# Interface mutations in a nanobody designed against fluoroacetyl-CoA thioesterase

Target, fluoroacetyl-CoA thioesterase from Acidobacteriota: MSLAPGLTLTLEAPAAPRESAAAVASGALEVFSTPSLVARFEAACLQVVQPHLPGGSTTVGIEVAVKHLKATSIGQPVRCTATVTAVAGRRITFAGELWDAEGRIGEGTHTRMVVDAAAFLARLSR

Starting nanobody (VHH): DVQLVESGGGLVQPGGSLRLSCAASESDFWWTAMAWYRQGPGEQRELVAVIIVNGGANYADSVKGRFTISRDNAKNMVYLLMSNLRPEDTAVYYCNRLLGLPWGQGTQVTVSS

Computed backbone of the complex, before any changes:
Amino acid sequence: MSLAPGLTLTLEAPAAPRESAAAVASGALEVFSTPSLVARFEAACLQVVQPHLPGGSTTVGIEVAVKHLKATSIGQPVRCTATVTAVAGRRITFAGELWDAEGRIGEGTHTRMVVDAAAFLARLSR
Amino acid sequence: DVQLVESGGGLVQPGGSLRLSCAASESDFWWTAMAWYRQGPGEQRELVAVIIVNGGANYADSVKGRFTISRDNAKNMVYLLMSNLRPEDTAVYYCNRLLGLPWGQGTQVTVSS
């Protein structure tokens, strides 16, 4: 398996109107929201490791910590780079940075656990 | 609301091929991992294949070498090319974000002589 510290992935997409603080009810303004910054970071972490997992497995998030350093207008590109910093059994830790067109807008750390997808989904069924 | 519309299922002979399609809503597709799942009669839903935004993929052992997942980000489409089909591949096939909710209606694949 090639899952190891140093794996990295960058995702980029424009800040969407549905990602604004007003739209997600986390603030009053039409700016890229902190919850959406977290969602982008988690999505990058999920994806950087996914192709390297055993078939039928995925990861679920258990901790995330971010700093949202600068506001970003809706419509600007938002770029997120996630890097694996440690792998210990089923536990994977990540560091991330986020950028808009003008500079760095965020940073964070994140922890995910490898799970069997079928077993995890069975526990969610109701 | 995210809408997922699966299509392309049908009745096929063992050894045959099918290509499933999934049309997804535009809002989250650009930065999300997508997956195909299947559920046979009386069985739990199984993760069959996953594809990330830049095309990296992995597969359940039961389908490795026979199934290929792909995506077209410009069209918000995900595909599953199924080859050398076997009776045990009979199931309803669902497309979703990895571990996403809600589920679409799915598309039935039946492999029978």

The site centered on a helical stretch of the target bearing Arg40, Ala43, Leu46, Gln47, Gln50 and Pro51. Around it lay a strand carrying Leu11 and Ala13, a loop and strand running from Leu53 to Thr58, and a helix near the C terminus. In the starting model, all three of the nanobody's complementarity-determining regions (CDRs) met the central helix, while framework Leu47 rested against target Gly56 and Ala117.

The structures were modeled, and every effect on binding is a prediction drawn from them, not a measurement. A script chose each candidate's mutations and applied them to the running best, initially the starting design. Residues are numbered sequentially along each chain, not by an antibody scheme.

## CDR2 and its neighbors along the central helix

The first candidate, nanobody Ala33 to Asp with Ile52 to Leu, scored far below the starting design. Ala33 in CDR1 had packed against target Gln47, and Ile52 in CDR2 against target Gln47 and Pro51. The variant could not be placed reliably on the target, so its new contacts were unknown. Burying a carboxylate where a methyl group had fitted may have been costly.

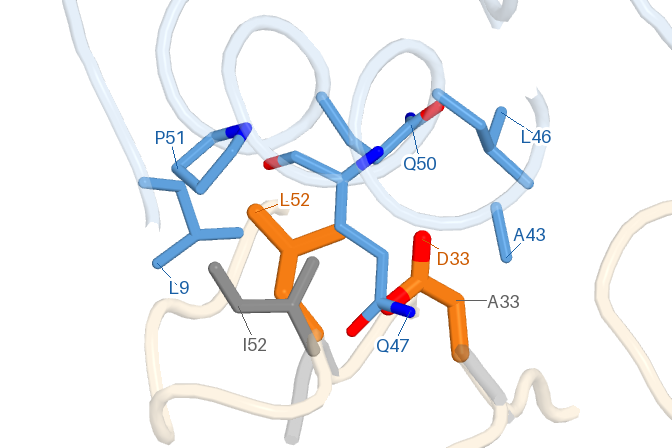
Ile52 to Leu and Ala33 to Asp, overlaid on the earlier pose near target Gln47 and Pro51, with old side chains gray, new ones orange and target residues blue. Each close-up shows one of several predicted models, with close polar atoms joined by dashes; the text follows the consensus of the predictions, so the two can differ.

Asn58 to Phe in CDR2, with Leu99 to Glu in CDR3, was computed to be strongly unfavorable. Asn58 had touched target Pro51 and hydrogen-bonded to the backbone of target Leu53, while Leu99 had rested on target Thr58. No dependable binding mode emerged. A phenyl ring cannot make that hydrogen bond, and glutamate puts a charge into a packing position, so either mutation could have been responsible.

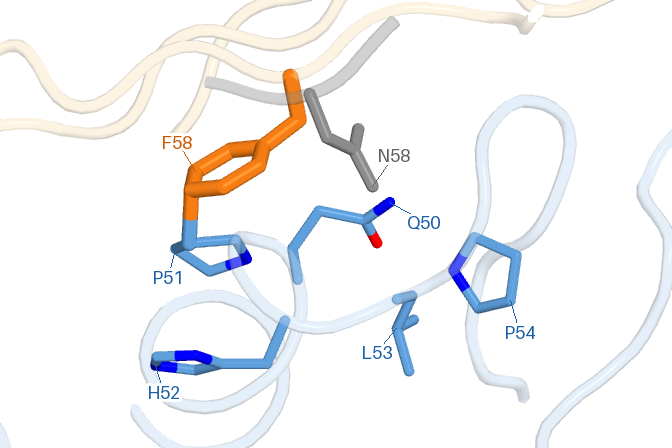
Asn58 to Phe beside target Pro51 and Leu53.

Combining Ile52 to Met with Tyr59 to Ile, both in CDR2, gave a candidate that scored far below the running best. Its placement was uncertain. Flexible methionine may have fitted target Gln47 and Pro51 less well than branched isoleucine. Tyr59 had only grazed target Gly55 and Gly56, although its ring could have supported the nanobody's own structure.

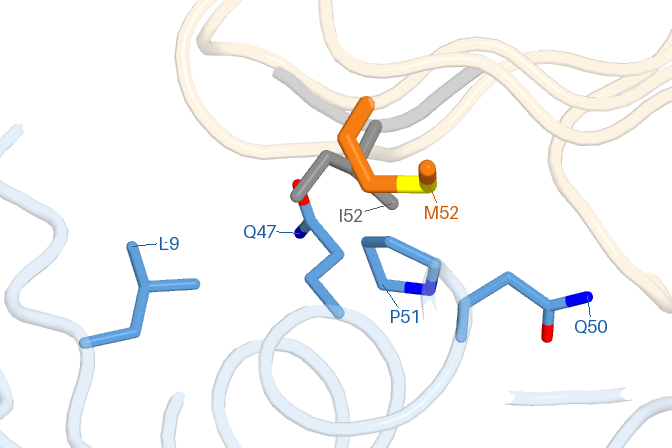
Ile52 to Met near target Gln47, Gln50 and Pro51.

Ser27 to Gly in CDR1, paired with Ile52 to Leu, scored below the running best. Position 27 brushed target Arg18 before and after. Leu52 kept the packing on target Gln47 and Pro51 and added Gln50, but nanobody Asn58 lost both its Pro51 contact and its hydrogen bond to target Leu53. The altered branching may therefore have disturbed a neighbor. Because leucine allowed a defined pose here, Asp33 probably contributed to the first candidate's larger decline.

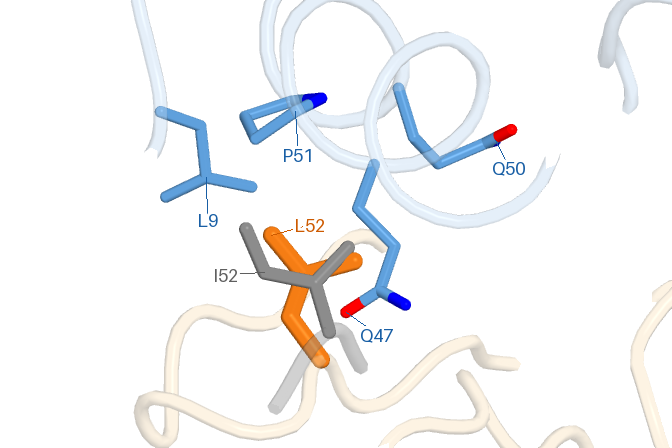
Ile52 to Leu with target Leu9, Gln47, Gln50 and Pro51.

The CDR2 mutations Gly56 to Ile and Asn58 to Val were computed to be unfavorable. Ile56 packed against target Pro51, which glycine had scarcely reached, and Val58 lay against the same proline. Framework Trp103 also gained contact with target Leu121. Valine, however, lacks asparagine's amide, and the added nonpolar contact apparently did not make up for the lost hydrogen bond to target Leu53.

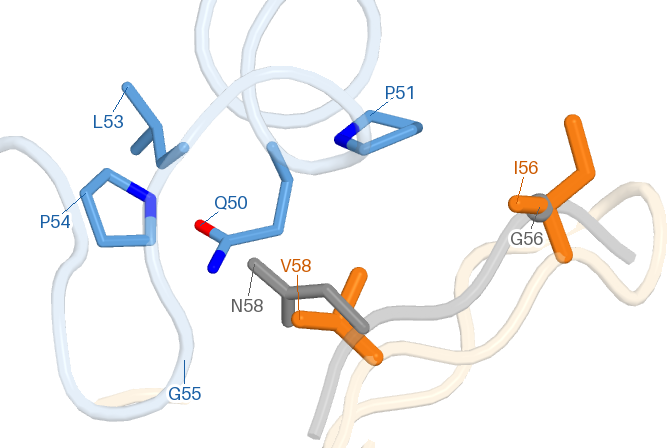
Asn58 to Val and Gly56 to Ile near target Pro51, Leu53 and Pro54.

With Val50 to Ile and Asn58 to Ser, also in CDR2, the nanobody scored far below the running best. Val50 had sat against target Gln50, but the variant found no well-defined position. Serine is polar yet may be too short to reach the backbone that Asn58 had bonded, and the larger isoleucine may have crowded Gln50.

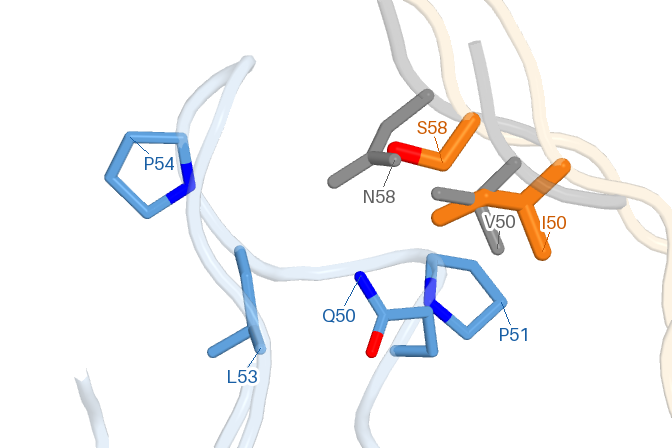
Asn58 to Ser and Val50 to Ile beside target Gln50, Pro51 and Leu53.

A candidate carrying Ile52 to Arg and Leu99 to Ile was computed to be highly unfavorable. The original residues had packed on the target's central helix and Thr58, respectively, and neither replacement could be located with confidence. A long, charged arginine plausibly suited the surface around target Pro51 poorly, though a contribution from Ile99 could not be excluded.

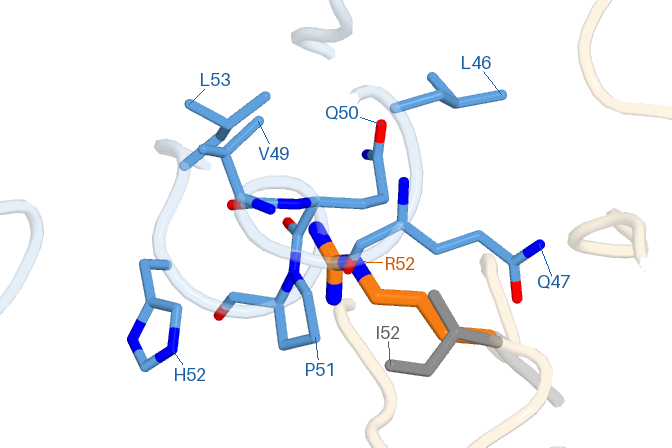
Ile52 to Arg, superposed on the earlier pose, with target Gln47, Gln50 and Pro51.

Ile52 to Lys with Asn54 to Asp scored far below the running best. Asn54 in CDR2 had made only glancing contact with target Leu9, and the new complex was too uncertain to interpret. Both mutations introduced charges near nonpolar target residues, where shedding water would be expected to carry a penalty.

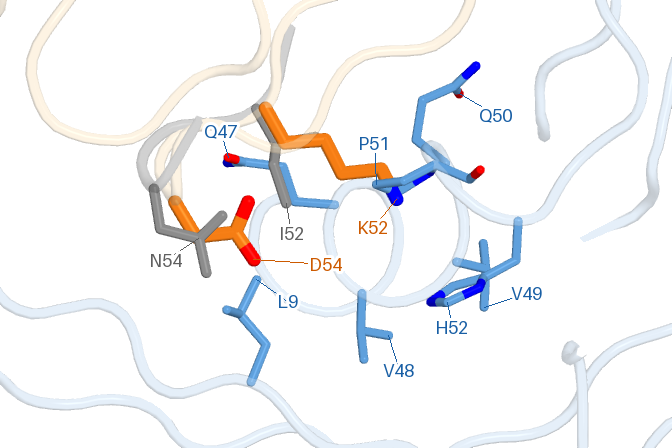
Ile52 to Lys and Asn54 to Asp, overlaid on the earlier pose near target Leu9, Gln47 and Pro51.

## CDR1, CDR3 and the flanks of the helix

In CDR1, Trp30 to Gln with Thr32 to Ala scored about level with the running best and was not carried forward. Trp30 had covered target Ala13 and Pro14, whereas Gln30 merely skimmed Ala13. Position 32 stayed at the fringe of target Gln47, and nanobody Asn58 lost its packing on target Pro51 while keeping its hydrogen bond. The large ring at position 30 thus appeared dispensable.

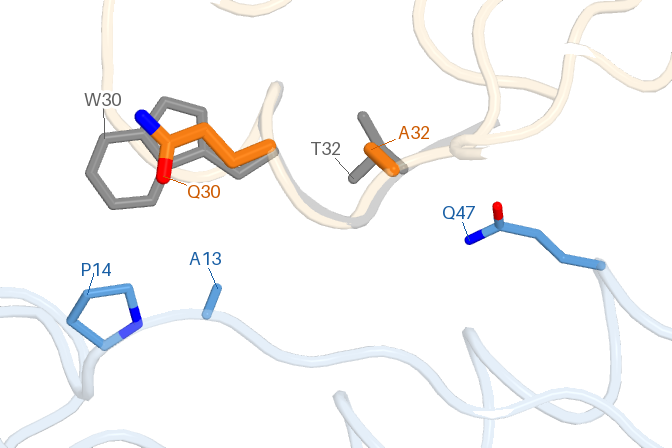
Trp30 to Gln and Thr32 to Ala with target Ala13, Pro14 and Gln47.

Asn58 to Met, together with Leu98 to Ser in CDR3, was computed to be strongly unfavorable. Leu98 had packed against target Leu46 and Gln50, and the variant had no reliable pose. Serine offers much less packing surface, and the methionine side chain cannot donate a hydrogen bond to the target backbone. Either loss might explain the result.

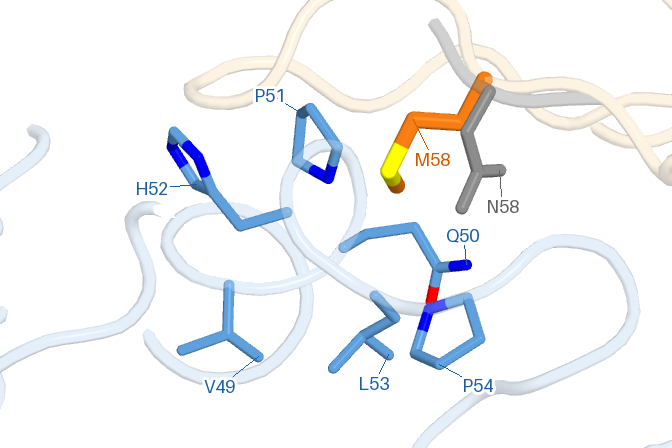
Asn58 to Met, placed on the earlier pose beside target Pro51 and Leu53.

Thr32 to Ile with Leu98 to Asp scored far above the running best and replaced it. Asp98 kept the contact with target Leu46, gave up Gln50, and both packed against and hydrogen-bonded to target Thr58. Ile32, like threonine, hardly touched target Gln47, while nanobody Trp30 lost its packing on target Ala13 and Pro14. A carboxylate is a good partner for threonine, making the new hydrogen bond a plausible source of the gain, but neither mutation was tested alone.

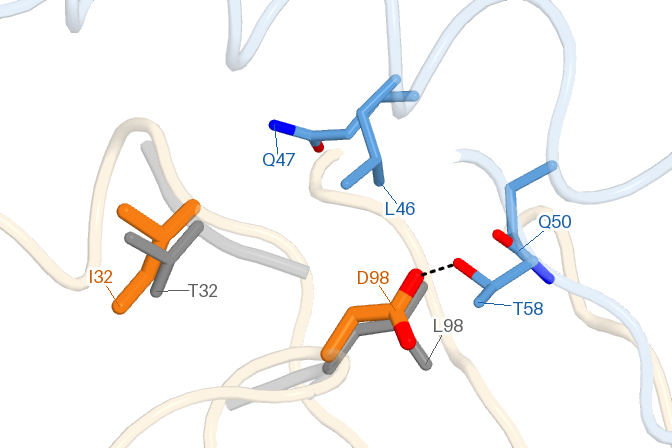
Leu98 to Asp and Thr32 to Ile with target Leu46, Gln47, Gln50 and Thr58.

On this background, Asn58 to Ile with Asp98 to Phe was computed to be highly unfavorable. The mutations removed the side chains that had hydrogen-bonded to target Leu53 and Thr58, and the nanobody no longer settled into a trustworthy pose. Nonpolar bulk seemed a poor substitute at one or both positions.

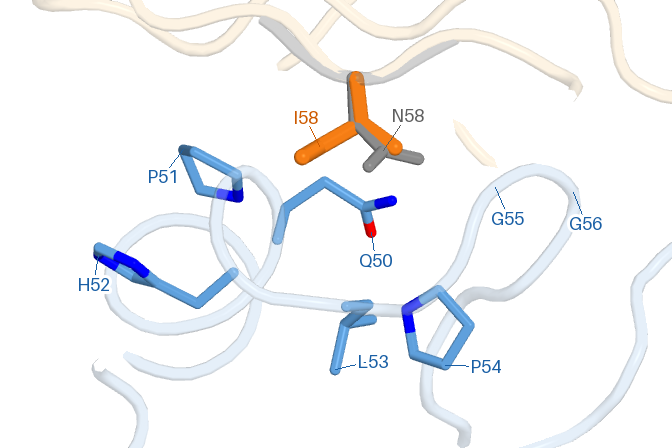
Asn58 to Ile, overlaid on the earlier pose near target Pro51, Leu53 and Pro54.

Mutating nanobody Trp30 to Met and Gly56 to Asp was computed to be favorable, and this candidate became the running best. Trp30 had by then only brushed target Ala13, and Met30 lay lightly against target Glu12 and Ala13. Asp56 packed on target Pro51, which glycine had barely met. That contact may have helped, as may the removal of an underused ring. Similar packing by Ile56 had not been enough when Asn58 was also replaced.

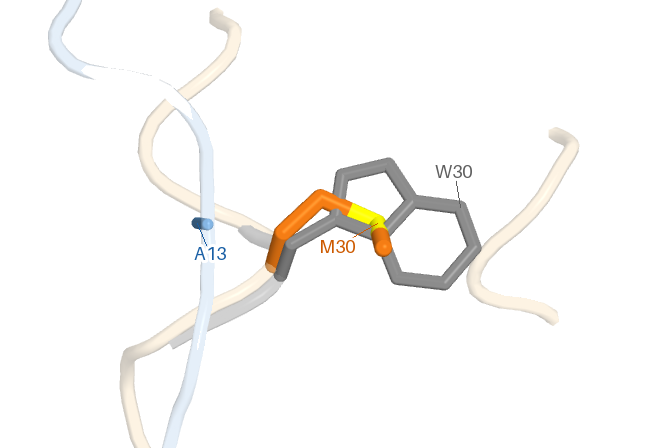
Trp30 to Met beside target Ala13.

## The rim near target Arg18 and Gly55

Asp28 to Asn in CDR1, with Tyr59 to Asn, scored far below the running best. Asp28 had formed a salt bridge with target Arg18, which a neutral amide cannot preserve, and Tyr59 had grazed target Gly55 and Gly56. The variant's position was unresolved. Loss of the charge pair was a reasonable explanation, though removal of the aromatic ring may also have mattered.

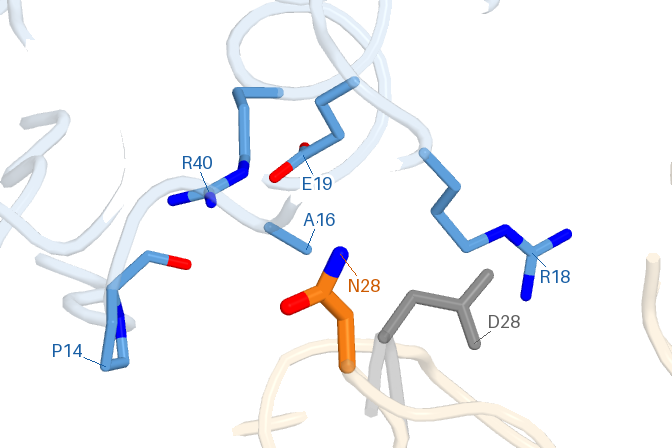
Asp28 to Asn, superposed on the earlier pose near target Arg18, Glu19 and Arg40.

The adjacent mutations Asn58 to Arg and Tyr59 to Glu were computed to be strongly unfavorable. No credible pose remained to show new contacts. Arginine can donate hydrogen bonds but was probably too long to reproduce the one between Asn58 and target Leu53, while glutamate replaced a ring with a charge near target Gly55 and Gly56.

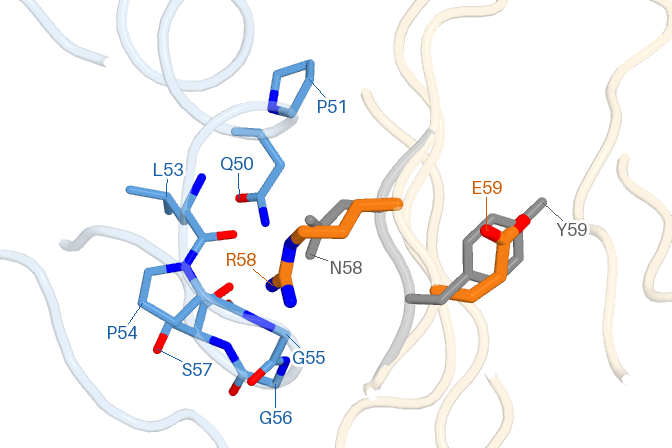
Asn58 to Arg and Tyr59 to Glu, placed on the earlier pose beside target Leu53, Gly55 and Gly56.

Ile32 to His in CDR1, with Arg97 to Tyr in CDR3, scored below the running best. Position 32 remained marginal to target Gln47, and neither residue at 97 made steady contact with the target, yet the pose shifted. Nanobody Met30 gained packing on target Ala13 and a backbone hydrogen bond to target Gln47. Nanobody Trp31 picked up target Leu11 but left Ala39 and Ala43, and nanobody Ala33 parted from Gln47. Looser packing on the helix may have caused the decline, but the mutated residues' own contacts did not explain the shift.

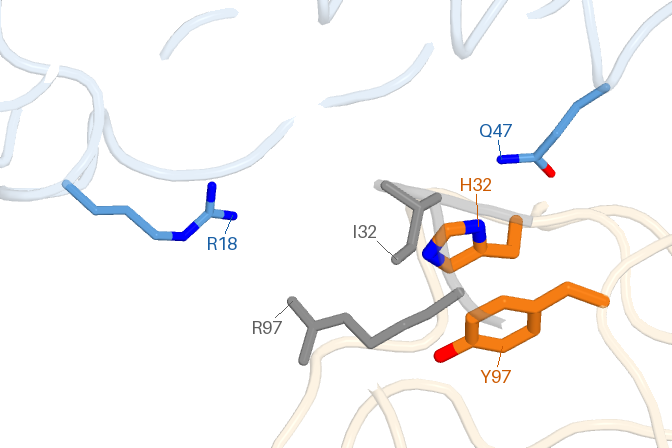
Ile32 to His and Arg97 to Tyr with target Arg18 and Gln47.

Ser27 to Asn with Tyr59 to Phe was computed to be roughly neutral, leaving the running best unchanged. Position 27 exchanged a faint contact with target Ala16 for one with Arg18, and Phe59 skimmed target Gly55 and Gly56 as tyrosine had. The tyrosine hydroxyl therefore seemed to contribute little.

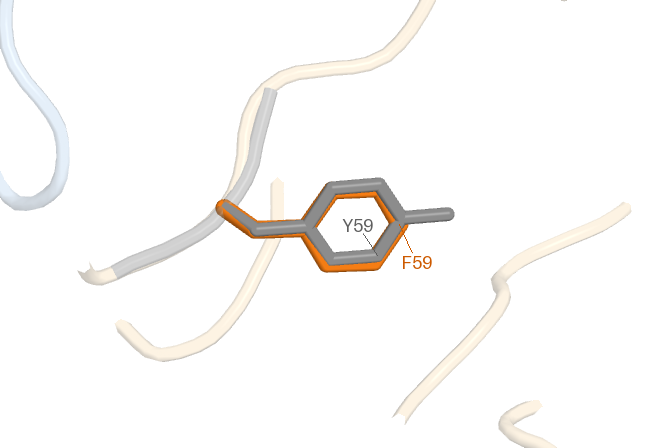
Tyr59 to Phe in the nanobody.

## The interface as a whole

The best design overall carried Trp30 to Met, Thr32 to Ile, Gly56 to Asp and Leu98 to Asp. It scored far above the starting design, and its interface was predicted with confidence.

Final nanobody: DVQLVESGGGLVQPGGSLRLSCAASESDFMWIAMAWYRQGPGEQRELVAVIIVNGDANYADSVKGRFTISRDNAKNMVYLLMSNLRPEDTAVYYCNRDLGLPWGQGTQVTVSS

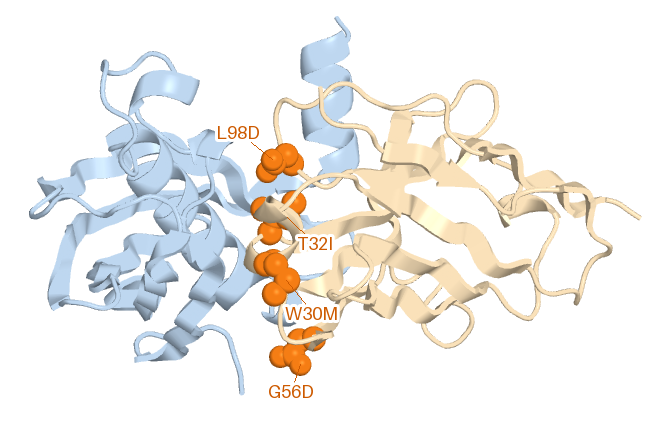
The final complex, with the target pale blue, the nanobody pale orange and side chains that differ from the start as orange spheres.

The predictions favored a binder that covered the target's central helix with nonpolar side chains. Nanobody Trp31 lay on target Ala13, Ala39, Arg40 and Ala43, while nanobody Ala33, Val50 and Ile52 together fitted against target Gln47, Gln50 and Pro51. The backbones of nanobody Trp31 and Val53 hydrogen-bonded to Gln47. Framework Tyr37, Gln44, Arg45, Leu47 and Trp103, which were never varied, met the target's C-terminal helix.

Around this core, the predictions favored well-placed polar groups on the binder: Asn58 bonded to the backbone of target Leu53, Asp56 against target Pro51, and acidic Glu26 and Asp28 paired with target Arg18. Asp98 with Ile32 gave the largest computed gain, although the hydrogen bond to target Thr58 was not among the final model's steady contacts, leaving the mechanism uncertain. Binder position 30 accepted side chains smaller than tryptophan, and position 59 accepted phenylalanine.

The predictions disfavored every candidate that replaced binder Ile52 or Asn58. They also disfavored those that put a charge at 33, neutralized Asp28, enlarged Val50, removed the ring at 59, placed Ser or Phe at 98, or replaced Leu99. Because all mutations came in pairs, these cautions were best supported at positions 52 and 58, where the result recurred with different partners.